# A nanobody against Sirex odorant binding protein 9

The nanobody covers a surface of Sirex odorant binding protein 9 where helices and loops form a hydrophobic patch bordered by acidic side chains. All structures and binding effects here come from computation, not measurement.

Target: MEKLRLVIILTLCFQTILIRAKLPDWVPPDIIELVAEDKKRCMDEHKVDQATIDKADNGDIPNEQNIKCYMHCMMESFSVIDENGEIEEETFVGFLPEQFQTKARQSLSACANKGGADPCDKLYNTMMCFIPLAPELWYVL

Starting nanobody: QVQLQESGGGLVQPGGSLRLSCAASGTIVGKTIVGWYRQAPGKERELVASIVIPDKNVYAESVEGRFTISRDNVKNTLYLQMNSLKPEDTAMYYCRDVWNQSWGQGTQVTVSS

Here is the predicted structure of the unmutated complex.
């Protein structure tokens, strides 16, 4: 019985959370270079490190103001979201290949009218609704 | 799907100017990120300029202040105005539709005295 309990504990300890690949295959690598300047600015402004961004990219977004406002900063930099936390739907889907735009539009509409304490929190609540509906479309740079 | 055709390349002296055009067979207005890339002999293809969204352009450091990217939405055409050309700008220039991951065939720019 001790050997079986030890094996179960060791097995549970080695069941680490799988880290997703950083970008989906359909995202062209051009995007990394095109957003680099705004990424540096938003990281510096909101005191966010790459490890935290990688967690959000995997769909595990900490409920912390810095990463929520980083995501808002990045989306606002490209006019995807306004200062009130309202997503510009056509701009949002325009950052996706045509074959995904219908699903993205439907998923975003299903998550409309999420509230929040501020624009960053509002975005967070919207994305926590969106990710389960369209997990294959989610990424954070 | 979207076909891209570059034109406007040629031979020009240092300090000269050229304007490249990229005609698209499908609508690129508001649906994609567009740009110009270039590839010199023996080098990797590199970004020159891109329109990421309306009123937000990105330029390579080596061309900033000399090159201007623009788009005519009525003609569905992307432009690259190249001023103060240098021998280092000699390359094949390609039009890029980023989201559709498509390239034009390229137009040669040669800057030589």
């Amino acid at each position: 019985m001790e050997k079986l309990r030890l094996v179960i504990i060791l097995t549970l300890c080695f069941q680490t959370i799988l880290i997703r690949a950083k970008l989906p295959d359909w995202v062209p690598p051009d995007i990394i270079e095109l957003v680099a300047e705004d990424k540096k600015r938003c990281m510096d402004e909101h005191k966010v490190d790459q490890a935290t961004i990688d967690k959000a990219d995997n769909g595990d977004i900490p409920n912390e103001q810095n990463i929520k406002c980083y995501m808002h900063c990045m989306m606002e930099s490209f006019s995807v979201i306004d200062e009130n936390g309202e997503i510009e739907e056509e701009t949002f889907v325009g950052f996706l290949p045509e074959q995904f735009q219908t699903k993205a539009r439907q998923s975003l509409s299903a998550c409309a009218n999420k509230g929040g304490a501020d624009p960053c929190d509002k975005l967070y609540n919207t994305m926590m609704c969106f990710i389960p509906l369209a997990p294959e479309l989610w990424y954070v740079l | 799907q979207v076909q891209l055709q570059e034109s406007g390349g040629g031979l020009v002296q240092p300090g000269g100017s050229l304007r490249l055009s990229c005609a698209a067979s499908g609508t690129i207005v508001g649906k994609t990120i567009v740009g110009w890339y270039r590839q010199a002999p023996g080098k990797e293809r590199e970004l020159v300029a891109s329109i990421v969204i309306p009123d937000k352009n990105v330029y390579a450091e080596s061309v900033e202040g000399r090159f201007t990217i623009s788009r005519d939405n009525v003609k569905n055409t992307l432009y690259l105005q190249m001023n103060s050309l240098k021998p280092e700008d000699t390359a094949m220039y390609y039009c890029r539709d980023v989201w559709n991951q498509s390239w034009g065939q390229g137009t040669q720019v040669t800057v030589s005295s």

Numbering runs sequentially along each chain, with no antibody scheme. Initially, binder Val52 and Ile53 in CDR2 meet target Phe78, while Trp99 in CDR3 spreads from target Trp26 to Pro97. Binder Lys56 pairs with target Asp38, and binder Arg96 with target Asp30. Each candidate is compared with the parent sequence, the best design so far. Edited residues always belong to the binder, and the residues they contact to the target.

## CDR2 and the target's Phe78

The first candidate, Ile28Asn + Ile53Thr, is predicted to bind more strongly than the starting nanobody. Position 28 in CDR1 has no steady contact before or after. Ile53 packs against Phe78 and Phe95, whereas threonine meets Thr91 and Phe95 and hydrogen-bonds to the Phe78 backbone, plausibly a good use of its hydroxyl. Both edits enter the parent sequence.

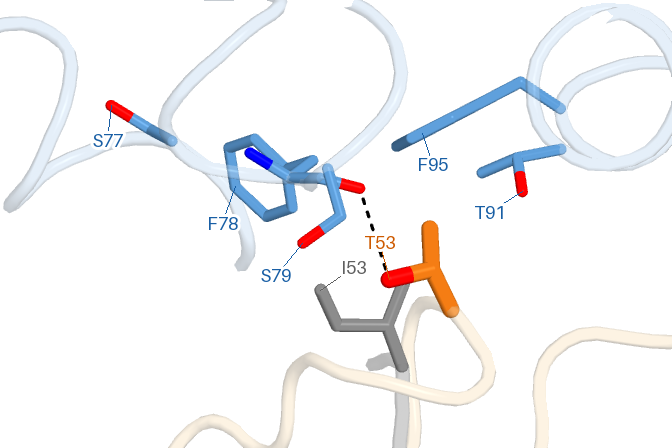
Ile53Thr near target Phe78, Thr91 and Phe95, with the old side chain gray, the new one orange and target residues blue. The close-ups each come from a single predicted structure, whose polar contacts are dashed; the discussion ignores those that don't recur across predictions.

In the Gly30Ser + Asp55Arg + Lys56Arg + Val58Ile variant, the modelled interaction is strengthened. Arg56 keeps the Asp38 salt bridge and adds a hydrogen bond to the Ser77 backbone. The larger Ile58 rests on Leu34 and Phe78, which valine only grazes. Position 55 stays against Ser79, and position 30 has no steady partner. All four edits carry forward, their separate contributions unknown.

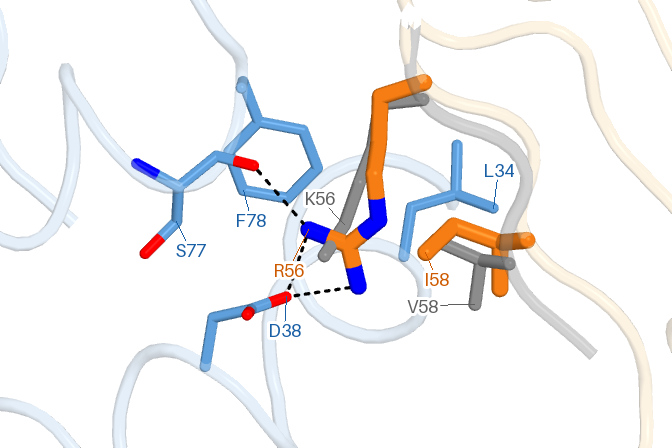
Lys56Arg and Val58Ile with target Leu34, Asp38, Ser77 and Phe78.

## CDR1 and the hydrophobic patch

With Lys31Asn + Thr32Gly + Val52Leu, the binder is predicted to hold the target far less tightly. Asn31 gives up lysine's contact with Glu98 and its backbone hydrogen bond to target Gln101, while Gly32 only brushes Gly94. Val52 touches Leu34, Phe78 and Phe95, but leucine keeps just Phe78. The parent sequence stands.

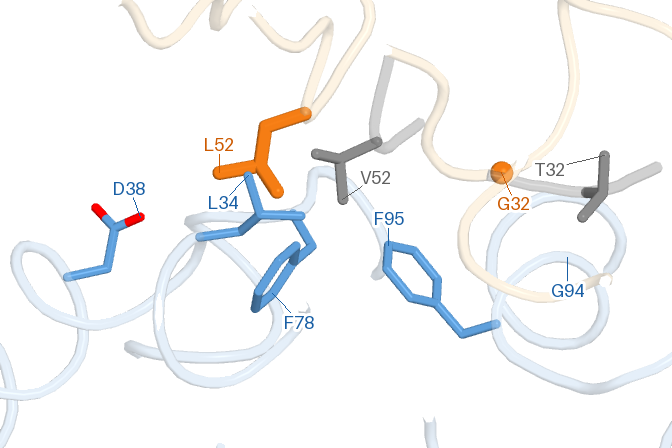
Val52Leu and Thr32Gly near target Leu34, Phe78, Gly94 and Phe95.

With only Lys31Asn + Val52Leu introduced, computed affinity falls steeply, so the loss does not require Thr32Gly. Asn31 again loosens its contacts, and binder Ser50 leaves target Leu34. Leu52 retains all three of valine's partners, so any fault there may lie in shape. Neither edit is kept.

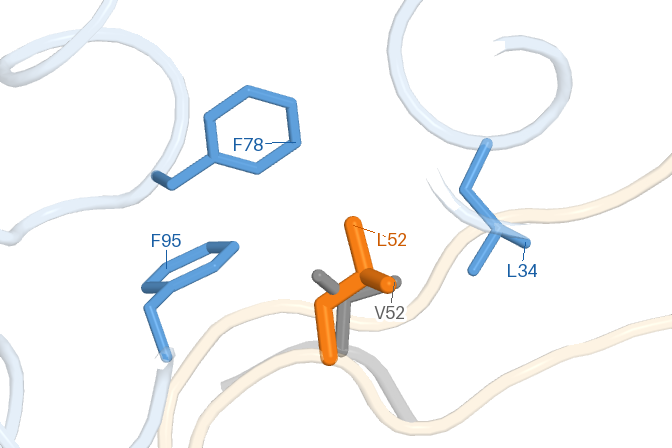
Val52Leu among target Leu34, Phe78 and Phe95.

If you make Lys31Asn + Val52Leu + Trp99Ile, predicted binding goes far down. Tryptophan reaches Trp26, Pro28, Ile31, Phe95, Leu96 and Pro97 and hydrogen-bonds to the Gly94 backbone; isoleucine keeps only Phe95 and Pro97. The other two edits already cost heavily, so this discarded candidate says little about Ile99 itself.

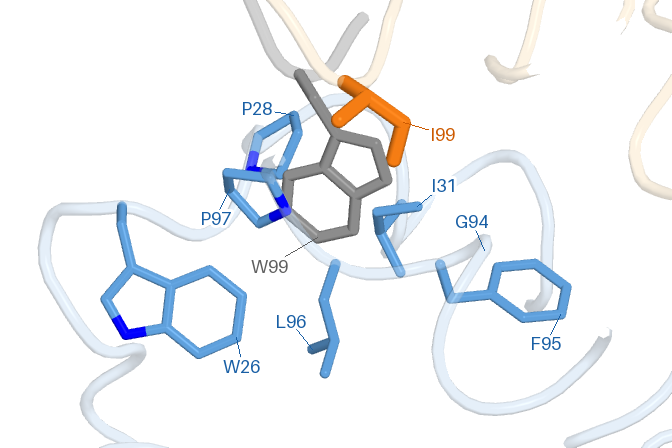
Trp99Ile beside target Trp26, Pro28, Phe95 and Pro97.

## The polar contacts of CDR2

Thr53Ile + Arg56Lys + Ile58Tyr is expected to bind far worse than the parent sequence. Lacking a hydroxyl, Ile53 loses the hydrogen bond to Phe78, along with the Thr91 contact. The bulky Tyr58 keeps Leu34 but loses Phe78. Lys56 preserves arginine's contacts, so the visible losses lie elsewhere. Nothing carries forward.

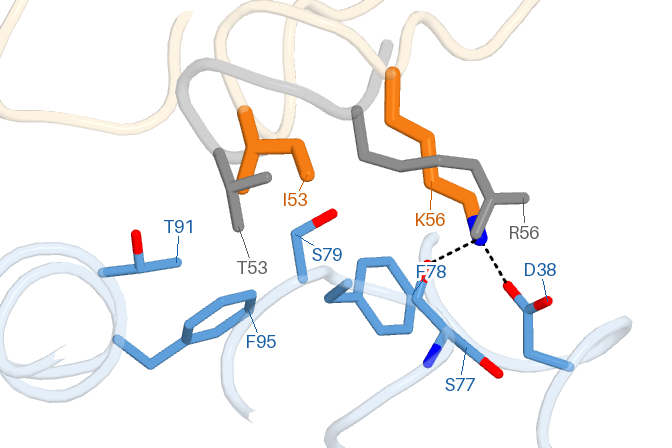
Arg56Lys and Thr53Ile with target Asp38, Ser77, Phe78 and Thr91.

The candidate Lys31Asn + Val52Ile + Arg56Lys + Ile58Val binds more weakly in the prediction and is dropped. Ile52 keeps valine's partners, but Lys56 loses the Ser77 hydrogen bond, Val58 scarcely reaches Leu34, and Asn31 only skims target Gln101. Binder Thr53 and Trp99 also lose their hydrogen bonds, suggesting a generally looser fit.

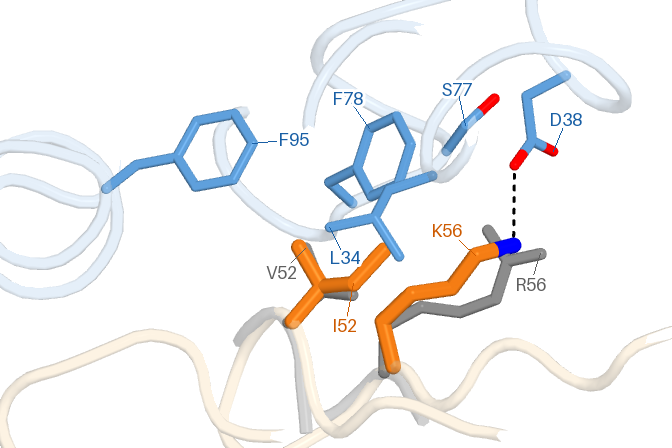
Val52Ile and Arg56Lys near target Leu34, Asp38, Ser77 and Phe78.

In the Ile33Leu + Thr53Val + Arg56Lys + Ile58Val variant, the computed interaction is greatly weakened. Val53 matches threonine's shape and packing but cannot form its side-chain hydrogen bond. Lys56 lets go of Ser77, and Val58 loses Phe78. In CDR1, Leu33 settles against Leu34, apparently too little to compensate. The parent sequence is unchanged.

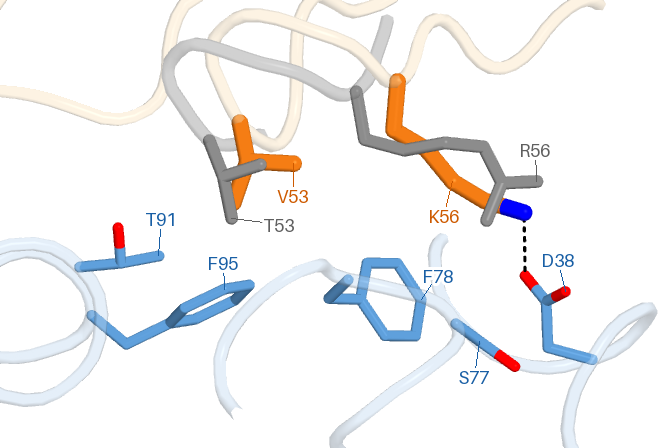
Thr53Val and Arg56Lys beside target Asp38, Ser77, Phe78 and Thr91.

## CDR3 and the target's Phe95

With Lys31Asn + Asn100Arg, the modelled binder appears to bind less tightly. Asn100 has no steady contact, whereas arginine lies against Phe95 and hydrogen-bonds to the backbone of Gly94, Phe95 and Leu96. Asn31 moves to Gly94. However, the whole nanobody shifts, separating its framework Tyr37 from target Asp30 and its Leu47 from target Leu34. These losses may outweigh the gains, and both edits are dropped.

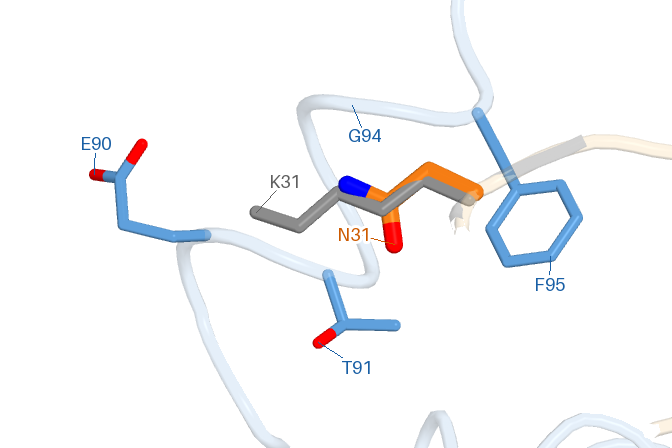
Lys31Asn near target Glu90, Thr91, Gly94 and Phe95, with the old binder laid onto the new pose.

With Lys31Asn + Thr53Gly + Trp99Ile introduced, predicted affinity rises, and this candidate becomes the parent sequence. Each edited residue actually touches less: Asn31 grazes Gly94, Gly53 loses the Phe78 hydrogen bond, and Ile99 covers only Phe95, Leu96 and Pro97.

Glycine may let CDR2 settle differently, since binder Pro54 now meets target Ser79, and binder Arg56 trades its Ser77 bond for a second salt bridge, to target Glu37. Asn31 and Ile99 fared badly alongside Leu52 and Thr53, so their context evidently matters.

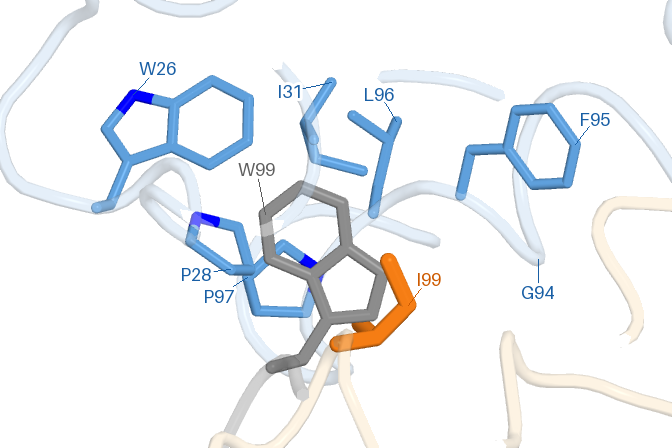
Trp99Ile with target Trp26, Phe95, Leu96 and Pro97.

If you make Ile33Tyr + Arg55Lys + Ile58Leu + Ile99Val, computed binding goes down. Val99 keeps isoleucine's partners, and positions 55 and 58 remain marginal. The larger Tyr33 exchanges Phe95 for Ile31 and Leu34. Binder Leu47 leaves the target and binder Arg56 loses target Glu37, which may explain the decline. None of the edits is retained.

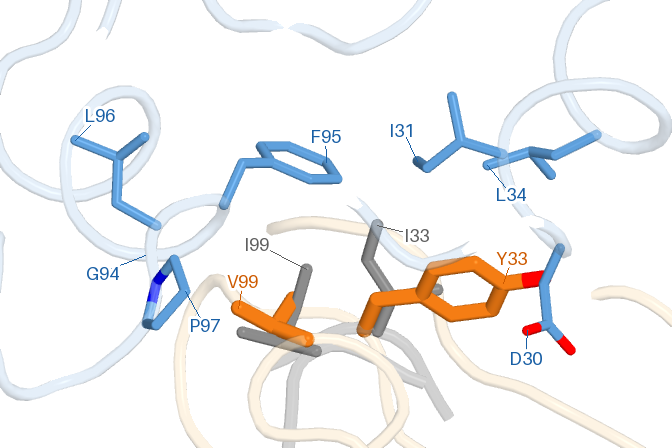
Ile99Val and Ile33Tyr near target Ile31, Leu34, Phe95 and Pro97.

## The acidic border and its hydrophobic neighbours

Val52Leu + Gly53Thr + Arg56Lys + Ile58Val is expected to bind much worse than the parent sequence, which stays. Thr53 regains its Phe78 hydrogen bond, Leu52 adds Phe95, and Val58 rests on Leu34. Yet Lys56 pairs only with Asp38; arginine's broad guanidinium group probably suits two neighbouring acids better.

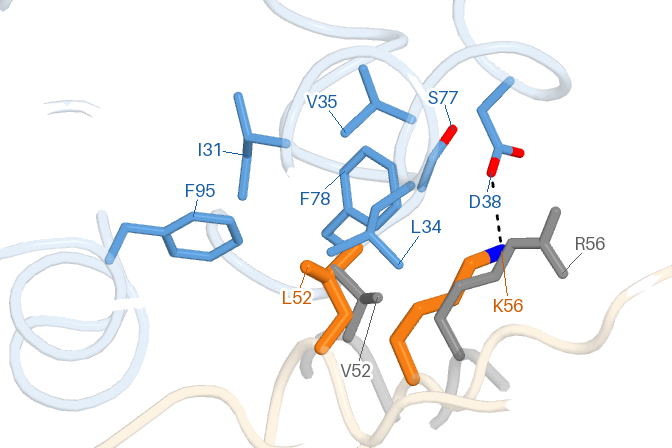
Val52Leu and Arg56Lys with target Leu34, Asp38, Phe78 and Phe95.

The candidate Ile33Glu + Arg55Phe + Ile58Val + Ile99Val is predicted to bind far more weakly and is set aside. Glu33 puts a charge against hydrophobic Phe95, a likely penalty, and the smaller Val99 keeps only Pro97. Phe55, like arginine, scarcely meets Ser79, while Val58 contacts Leu34. Binder Arg56 again loses target Glu37.

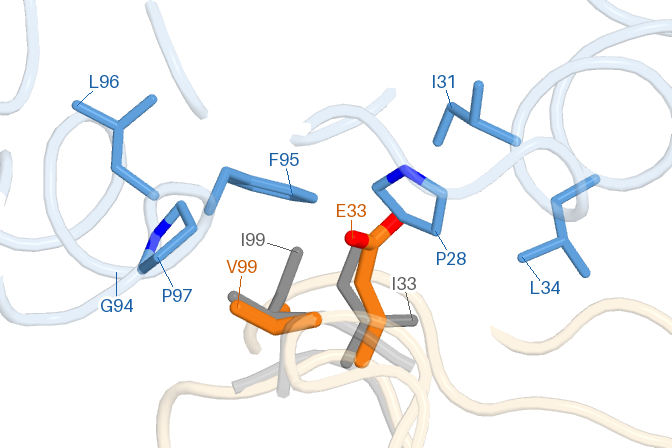
Ile99Val and Ile33Glu beside target Phe95, Leu96 and Pro97.

In the Gly53Val + Arg56Lys + Val98Asn variant, the modelled interaction is sharply weakened. Val53 adds packing on Phe78 and Phe95, but Lys56 loses Glu37. In CDR3, Asn98 trades valine's packing on Pro28, Asp30 and Leu34 for a hydrogen bond to Asp30, probably a poor exchange in partly hydrophobic surroundings. The edits are discarded.

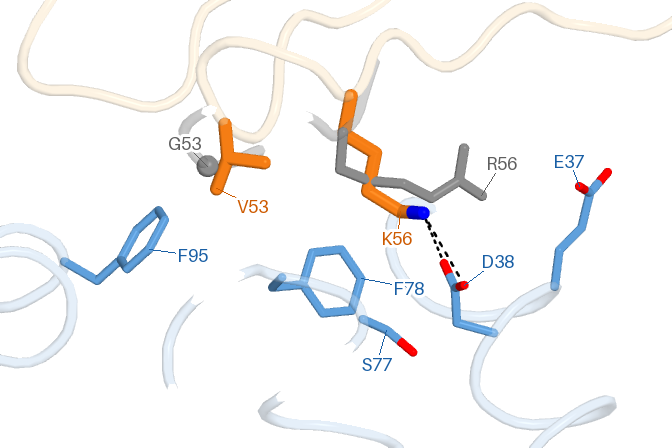
Arg56Lys and Gly53Val near target Glu37, Asp38, Phe78 and Phe95.

With Asn31Tyr + Gly53Asp + Arg56Ala, the binder is computed to bind far less tightly. Ala56 loses both salt bridges and the Phe78 contact. Binder Arg55 takes over target Glu37 and Asp38, without rescuing the candidate. Asp53 brings a charge near two phenylalanines, which is likely unfavorable, and Tyr31 still only brushes Gly94. The parent sequence remains.

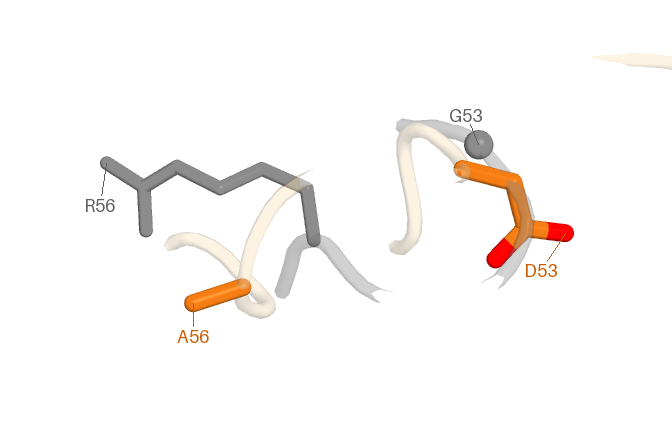
Arg56Ala and Gly53Asp, with the old binder laid onto the new pose and no target residue close enough to draw.

With Thr32Val + Val98Phe introduced, predicted affinity falls steeply. Position 32 grazes Gly94 either way. Phe98 keeps Asp30 and Leu34 but loses Pro28, and binder Arg56 parts from target Glu37, suggesting that the ring is too bulky here. Neither edit carries forward.

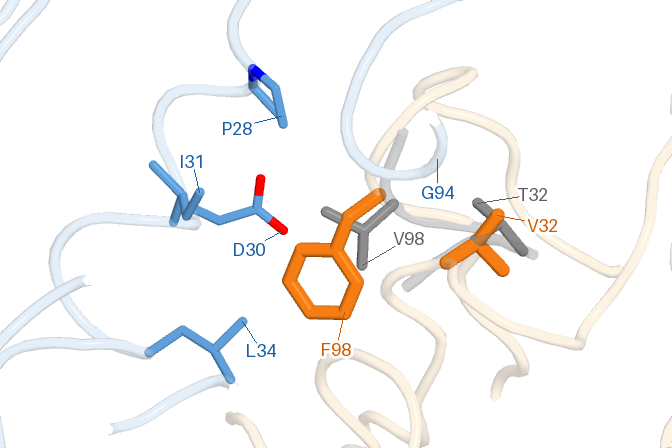
Val98Phe and Thr32Val with target Pro28, Asp30, Leu34 and Gly94.

## The whole interface

The best design carries Ile28Asn + Gly30Ser + Lys31Asn + Ile53Gly + Asp55Arg + Lys56Arg + Val58Ile + Trp99Ile. It is predicted to bind far better than the starting nanobody, with a confidently modelled interface.

Final nanobody: QVQLQESGGGLVQPGGSLRLSCAASGTNVSNTIVGWYRQAPGKERELVASIVGPRRNIYAESVEGRFTISRDNVKNTLYLQMNSLKPEDTAMYYCRDVINQSWGQGTQVTVSS

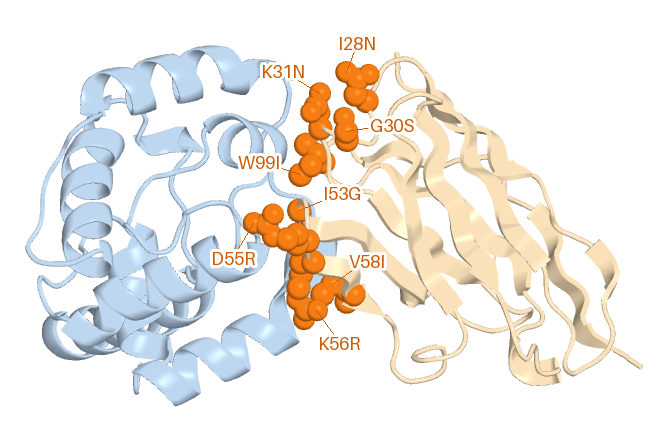
The final complex, with the target pale blue, the binder pale orange and side chains that differ from the start as orange spheres.

At the acidic border, the predictions favor binder Arg56 against target Glu37 and Asp38, with binder Arg96 and Tyr37 holding target Asp30. Over the hydrophobic patch they favor moderate aliphatic side chains: binder Val52 on target Leu34 and Phe78, Leu47 on Leu34, Val98 on Pro28 and Leu34, Ile33 on Phe95, and Ile99 on Phe95 through Pro97. Glycine at binder position 53 suits this combination, with Pro54 resting on target Ser79 and Thr91.

Because edits always came in groups, the cautions are inferences. The predictions disfavor leucine at binder position 52, replacing Arg56, acids at 33 or 53, and asparagine or phenylalanine at 98. Extra contacts appear to be of little help when they come at the expense of the salt bridges or the framework's hold on the target.